The target was a putative bacterial pterin-4-alpha-carbinolamine dehydratase.

Target sequence: MKTLSDQQIRENLQQLDSTWQLEGQFIKRSFRLKDFTAAFSFMTAVALLAEKADHHPNWENSYNRVNIALTTHSAGGLTEKDFYLATKIDAYFRQIS

Starting minibinder: MDIDSPEFRRANRLIQRAFRRRVRRLRRSGLSDNEKIERITTEIFRLFRKYRVPGTFRFEWWD

Computed backbone of the complex, before any changes:
């Protein structure tokens, strides 16, 4: 699997929610939910998406906030898998918002 | 429970492992996405109460 060029990364970021940010070899977004129950339900949905895609985020939760970071460790950077999963996460978040 | 304590780290690891098992098991089920979410969250919230987790959770990479 091949890492994306800087131009490809910029183009893919334009297709995502504007709050996704490039940070080193990661793309990151913070999500804020109504409360911890909603945050954990969101994380559960993301986990199911990740299992289906066979690609998993680095993430953490604090009360009503979920921080998601995506990279492809085996490639040493960002790949199409990272942006595919980010797209699915964005779509789900829009659905429940 | 202090989120930096060894007790929290142990509970978080155990709950994360249980969470991963539930997600993987239910991926192949015929249940709807909403039913999977509800069933997983119900079971994991039971563990949160058992271990007195303070409403925060930390995931690591899933490999």
């Amino acid at each position: 699997m091949k890492t994306l060029s800087d131009q490809q990364i910029r183009e893919n970021l334009q297709q995502l929610d504007s709050t996704w940010q490039l940070e080193g070899q990661f793309i990151k977004r913070s999500f804020r939910l109504k409360d911890f129950t909603a945050a954990f339900s969101f994380m559960t949905a993301v986990a199911l998406l990740a299992e289906k895609a066979d690609h998993h985020p680095n993430w953490e939760n604090s009360y009503n906030r979920v921080n998601i970071a995506l990279t492809t460790h085996s490639a040493g950077g960002l790949t199409e898998k990272d942006f595919y999963l980010a797209t699915k996460i964005d779509a789900y978040f829009r659905q429940i918002s | 429970m202090d989120i930096d304590s060894p007790e929290f780290r142990r509970a978080n690891r155990l709950i994360q492992r249980a969470f991963r098992r539930r997600v993987r098991r239910l991926r192949r089920s015929g249940l709807s996405d909403n039913e999977k979410i509800e069933r997983i969250t119900t079971e994991i919230f039971r563990l949160f109460r058992k271990y007195r987790v303070p409403g925060t959770f930390r995931f690591e990479w899933w490999d």

All structures and changes in binding described here were predicted by computation, and none was measured.

## Trial 1: G55L, F59A

With G55L and F59A, the binder ranked worse than the starting design, which remained the reference. Loop residue 55 traded a backbone hydrogen bond with target Y63 for contact with target F36. On the binder's strand, A59 still met target W59 but no longer reached M43. Losing the ring may have loosened this hydrophobic patch, though neither substitution was isolated.

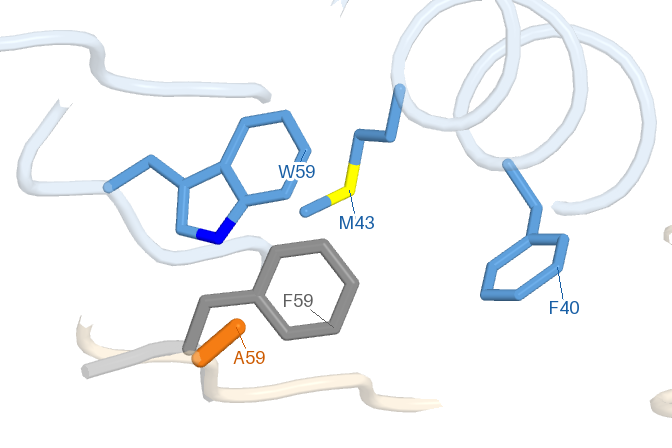
F59A beside target F40, M43 and W59, with the old side chain gray, the new one orange and target residues blue. The close-ups each come from a single predicted structure, whose polar contacts are dashed; the text counts only contacts that most of the models share.

## Trial 2: F59Q

F59Q alone was predicted to bind far more weakly. F59 had rested against target M43 and W59, whereas the variant could not be placed reliably. In this background, a polar amide was apparently a poor replacement for the ring.

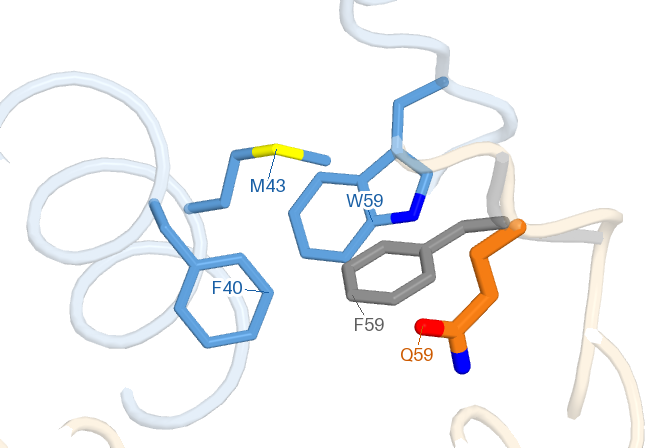
F59Q with target F40, M43 and W59.

## Trial 3: F48L, R58V

Pairing F48L with R58V lowered predicted affinity. In the binder's second helix, L48 kept contact with target F36 but lost F40. Strand residue 58 only grazed the target as either arginine or valine. These small changes did not establish which substitution was responsible.

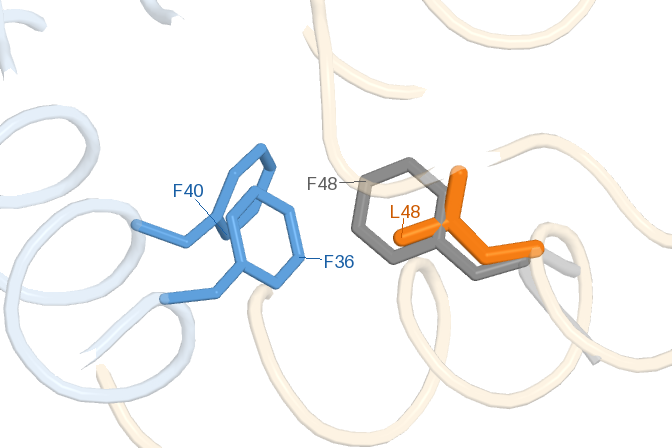
F48L with target F36 and F40.

## Trial 4: R27S, F59Q, W62N

The combination of R27S, F59Q and W62N ranked better and became the reference. In the first helix, S27 still touched target E51, without arginine's salt bridge. Loop residue 62 left target A47 and H56 and hydrogen-bonded to H73. Binder Q59 kept its backbone pairing with target W59 but lost M43.

Meanwhile, binder F57 reached target M43, and binder W61 reached target A47. Neighbors covering the vacated surface may explain why F59Q was tolerated here but not alone.

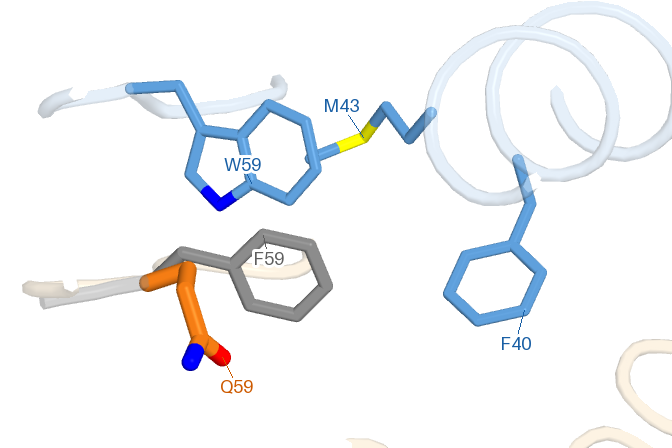
F59Q shown against target F40, M43 and W59.

## Trial 5: G55Q, R58Y

G55Q with R58Y raised predicted affinity, and both were carried forward. Binder Q55 lay against target F36, while glycine's backbone hydrogen bond to target Y63 was absent from this model. Binder Y58 settled onto target E60, which arginine had only skimmed. The flat ring may have covered the target's strand better, but either substitution could have supplied the gain.

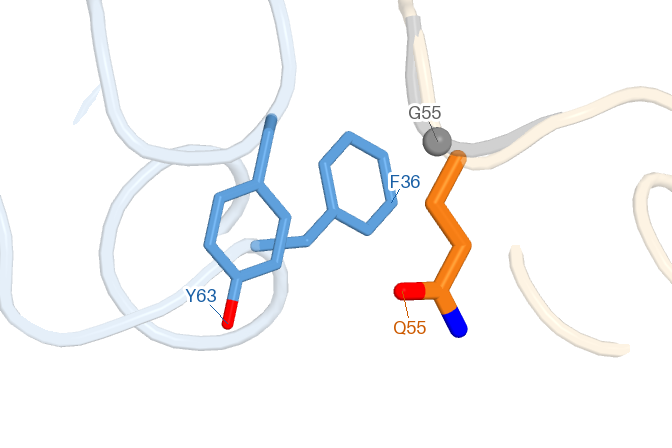
G55Q with target F36 and Y63.

## Trial 6: F19I, Q59V, W61V

Together, F19I, Q59V and W61V ranked far worse, and no dependable complex emerged. In the first helix, F19 had contacted target F40, T44, A47 and W59. Binder Q59 had bonded to target W59, and loop residue W61 had spanned target A47, A50, H56, P57 and W59. Removing two large aromatic side chains plausibly hollowed out the interface.

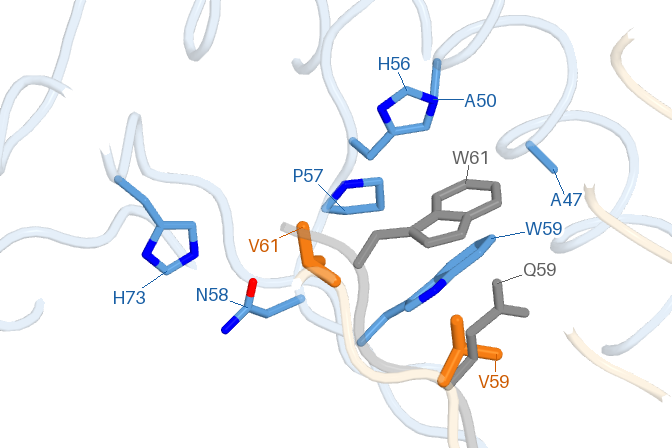
W61V and Q59V near target A47, H56, P57 and W59.

## Trial 7: I37L, I44M

I37L and I44M, both in the second helix, were predicted to be very harmful as a pair. I37 had fitted against target S41, T44 and A45, and I44 against target F40. The variant's placement was uncertain. Since both replacements were hydrophobic, isoleucine's shape may have mattered at one or both sites.

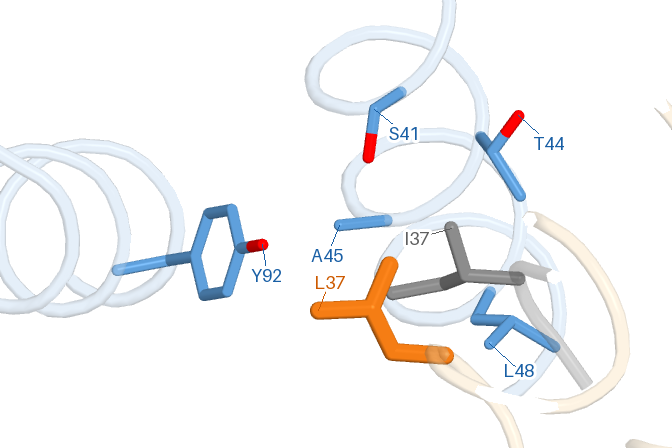
I37L with target S41, T44, A45, L48 and Y92.

## Trial 8: F19V, T56V

With F19V and T56V, predicted affinity fell sharply, leaving no trustworthy binding arrangement. Strand residue T56 had merely brushed the target, whereas binder F19 had bridged the target's helix and W59. Shrinking that ring to valine seemed the likelier cause, although this trial did not separate the two.

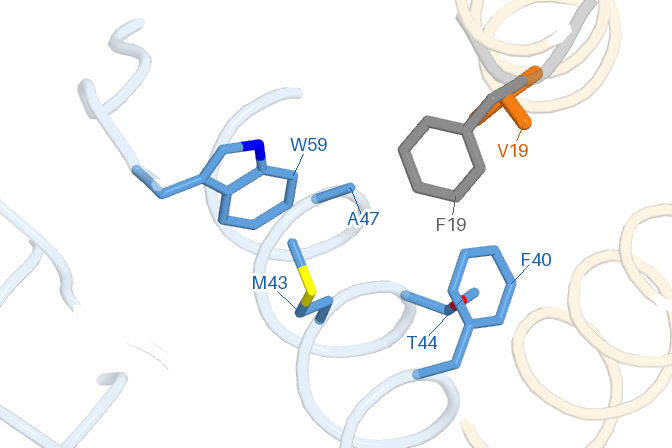
F19V, laid onto the earlier design's pose, with target F40, M43, T44, A47 and W59.

## Trial 9: F48Q, Q59R

F48Q plus Q59R ranked about level with the reference, which was retained. Binder Q48 kept target F36 but lost F40, R59 only grazed target W59, and binder Y58 left target E60. The contacts did not explain why these losses were tolerated. They did caution against blaming the result of trial 3 simply on losing target F40.

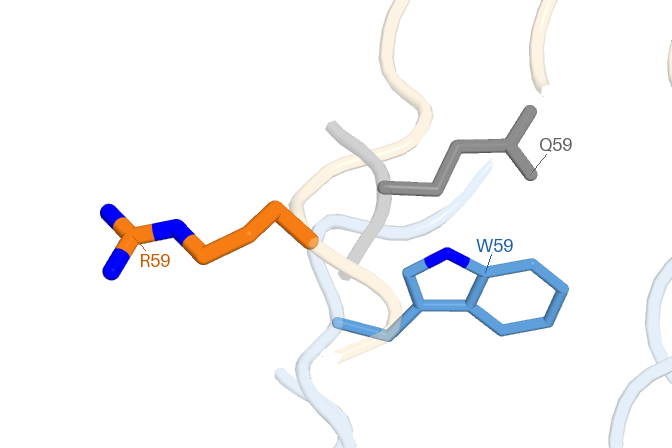
Q59R beside target W59.

## Trial 10: F45L

The F45L variant was predicted to bind more tightly and became the reference. From the second helix, leucine touched target F36, T37 and F40, just as phenylalanine had. Elsewhere, binder I37 reached target Y92, T41 lost target F40 but hydrogen-bonded to T44, and binder W61 gained a backbone hydrogen bond to target N58. The smaller hydrophobic side chain may have let the binder seat more comfortably.

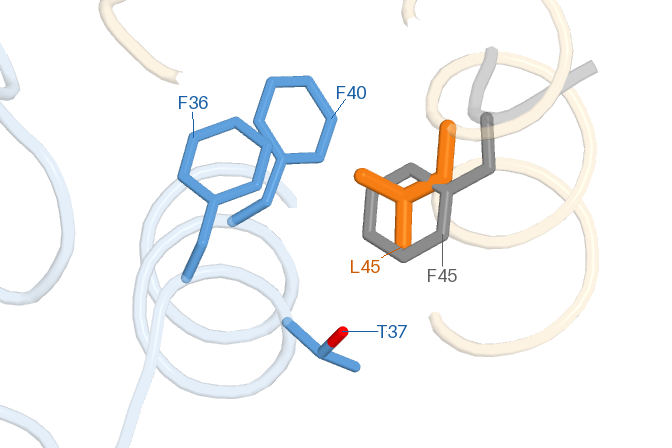
F45L with target F36, T37 and F40.

## Trial 11: T56Q

T56Q was predicted to be harmless but was not kept. Glutamine leaned on target S62, which threonine had only skirted. However, binder Q59 lost a hydrogen bond to target W59, and binder D63 lost contact with target H55. These changes may have cancelled out.

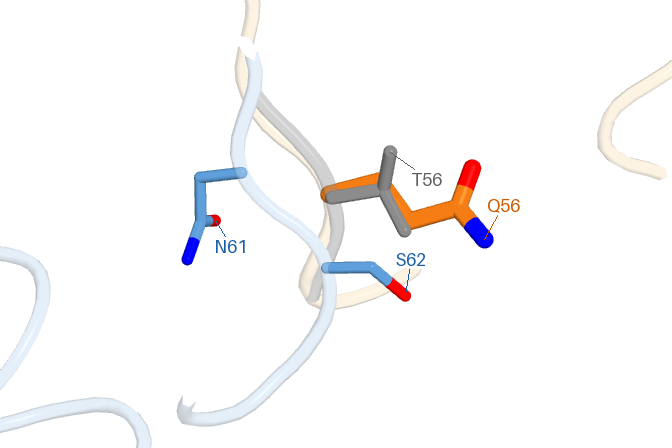
T56Q with target N61 and S62.

## Trial 12: Q55R, Q59L

Q55R and Q59L left predicted affinity essentially unchanged, so the reference stood. Binder R55 preserved the contacts with target F36 and Y63, including a backbone bond to Y63 that the reference had regained. Binder L59 kept its backbone pairing with target W59 but lacked glutamine's additional hydrogen bond. Backbone pairing seemed to matter more here than side-chain identity.

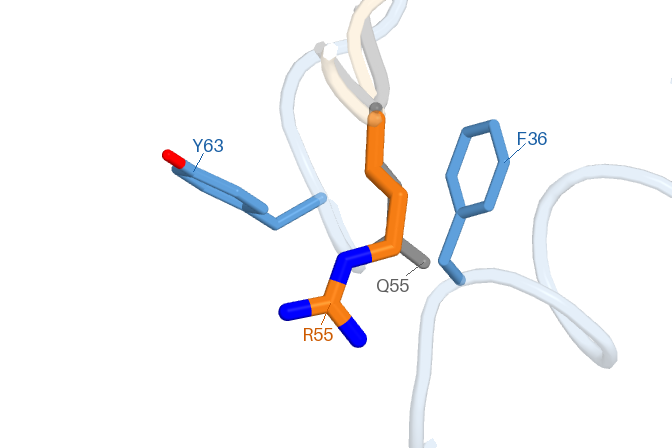
Q55R with target F36 and Y63.

## Trial 13: F19I

On its own, F19I ranked far worse. The ring had lain across target F40, T44, A47 and W59, and with isoleucine no convincing complex was modelled. This substitution could thus have sufficed for the result of trial 6. Hydrophobicity alone was apparently inadequate without phenylalanine's reach and flat face.

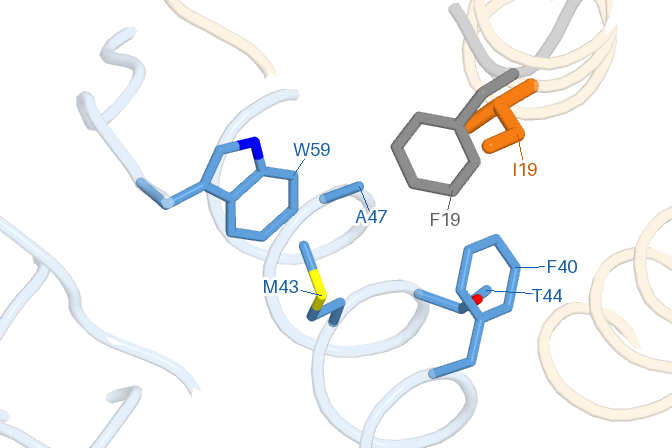
F19I with target F40, M43, T44, A47 and W59.

## Trial 14: F48A

F48A caused a large fall in predicted affinity. Phenylalanine had covered target F36 and F40, but alanine made no lasting contact, and binder W61 lost its backbone bond to target N58. Leucine and glutamine had at least reached target F36, suggesting that this position needed enough length to engage it.

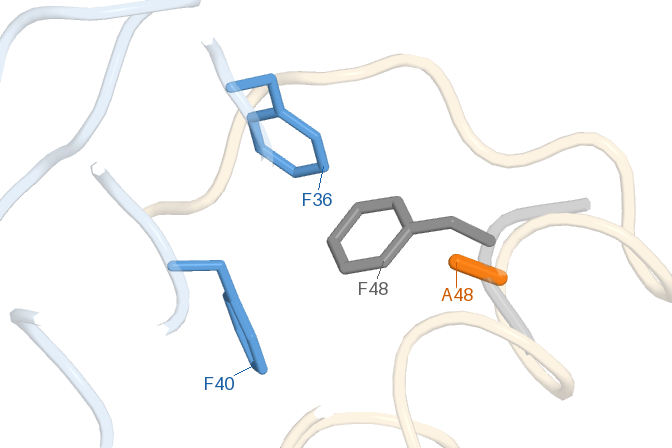
F48A with target F36 and F40.

## Trial 15: F48Y, T56V

F48Y with T56V ranked far better, giving a new reference. Binder Y48 kept the aromatic contacts with target F36 and F40, while V56 stayed peripheral. Binder T41 regained target F40 and D63 hydrogen-bonded to target H55, although binder F57 and W61 shed some contacts. Tyrosine adds a polar tip to the ring and valine favors strands, but the contacts neither explained so large a gain nor assigned it to one substitution.

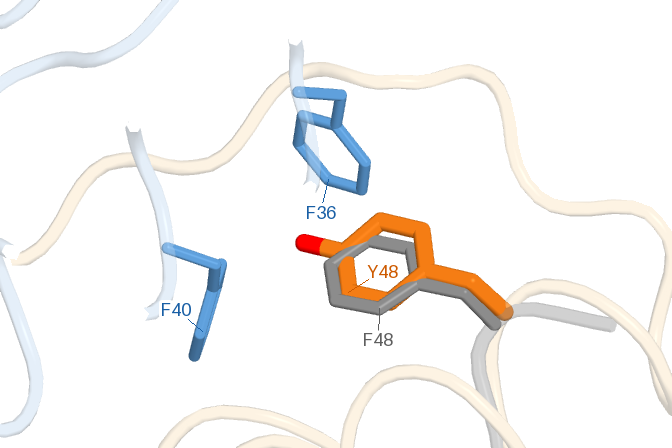
F48Y with target F36 and F40.

## Trial 16: F57N, E60T

The strand substitutions F57N and E60T were predicted to weaken binding. Binder N57 kept its backbone pairing with target N61 and added a hydrogen bond there, but gave up the ring's contacts with target F40, M43 and W59. Binder residue 60 touched target N58 either way, so lost hydrophobic coverage was the more plausible cause.

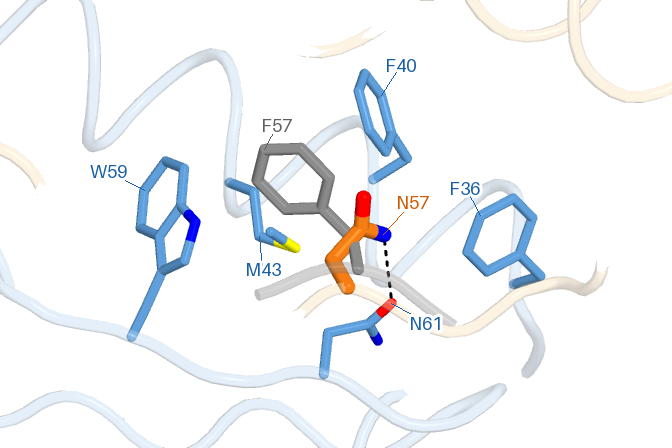
F57N with target F36, F40, M43, W59 and N61.

## Trial 17: I40E

I40E, in the second helix, ranked worse. Glutamate still met target T44, but binder V23 lost target E51, L45 lost target F40, and D63 lost its hydrogen bond to target H55. Partly burying a charge probably carried a cost and may have shifted the fit.

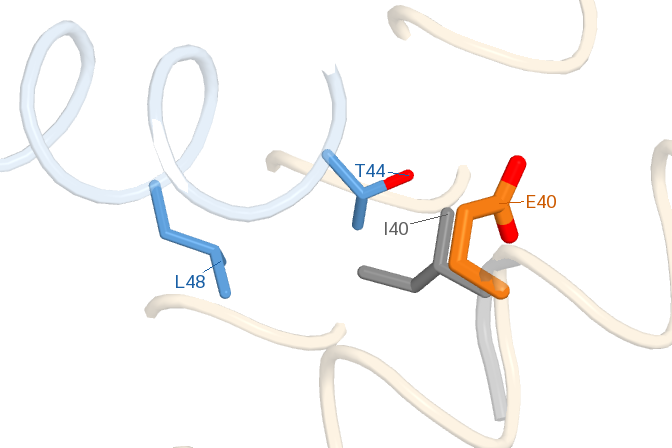
I40E with target T44 and L48.

## What the predictions favored

The best design came from trial 15 and ranked far better than the start, with a confidently predicted interface. It carried R27S, F45L, F48Y, G55Q, T56V, R58Y, F59Q and W62N.

Final sequence: MDIDSPEFRRANRLIQRAFRRRVRRLSRSGLSDNEKIERITTEILRLYRKYRVPQVFYQEWND

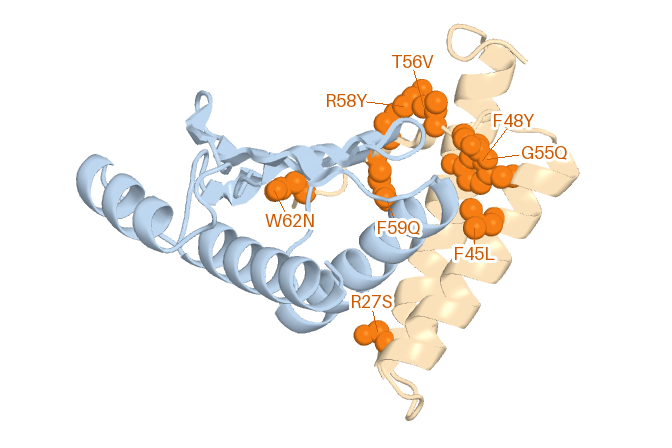
The final complex, with the target pale blue, the binder pale orange and side chains that differ from the start as orange spheres.

The predictions favored hydrophobic coverage of the target's helical face around F36, F40, T44 and A47. On the binder, that meant phenylalanine at 19, isoleucines retained at 37, 40 and 44, and leucine over phenylalanine at 45. Position 48 needed to reach target F36 and did best as tyrosine, tested alongside V56.

They also favored backbone pairing along target W59 to Y63, with binder rings F57 and W61 covering the adjacent hydrophobic surface. Binder positions 55 and 56 were more permissive, as was 59 once its neighbors covered target M43 and A47.

The changes to avoid, by these predictions, were smaller branched side chains at binder position 19, alanine at 48, glutamate at 40, and the pairs I37L with I44M and F57N with E60T.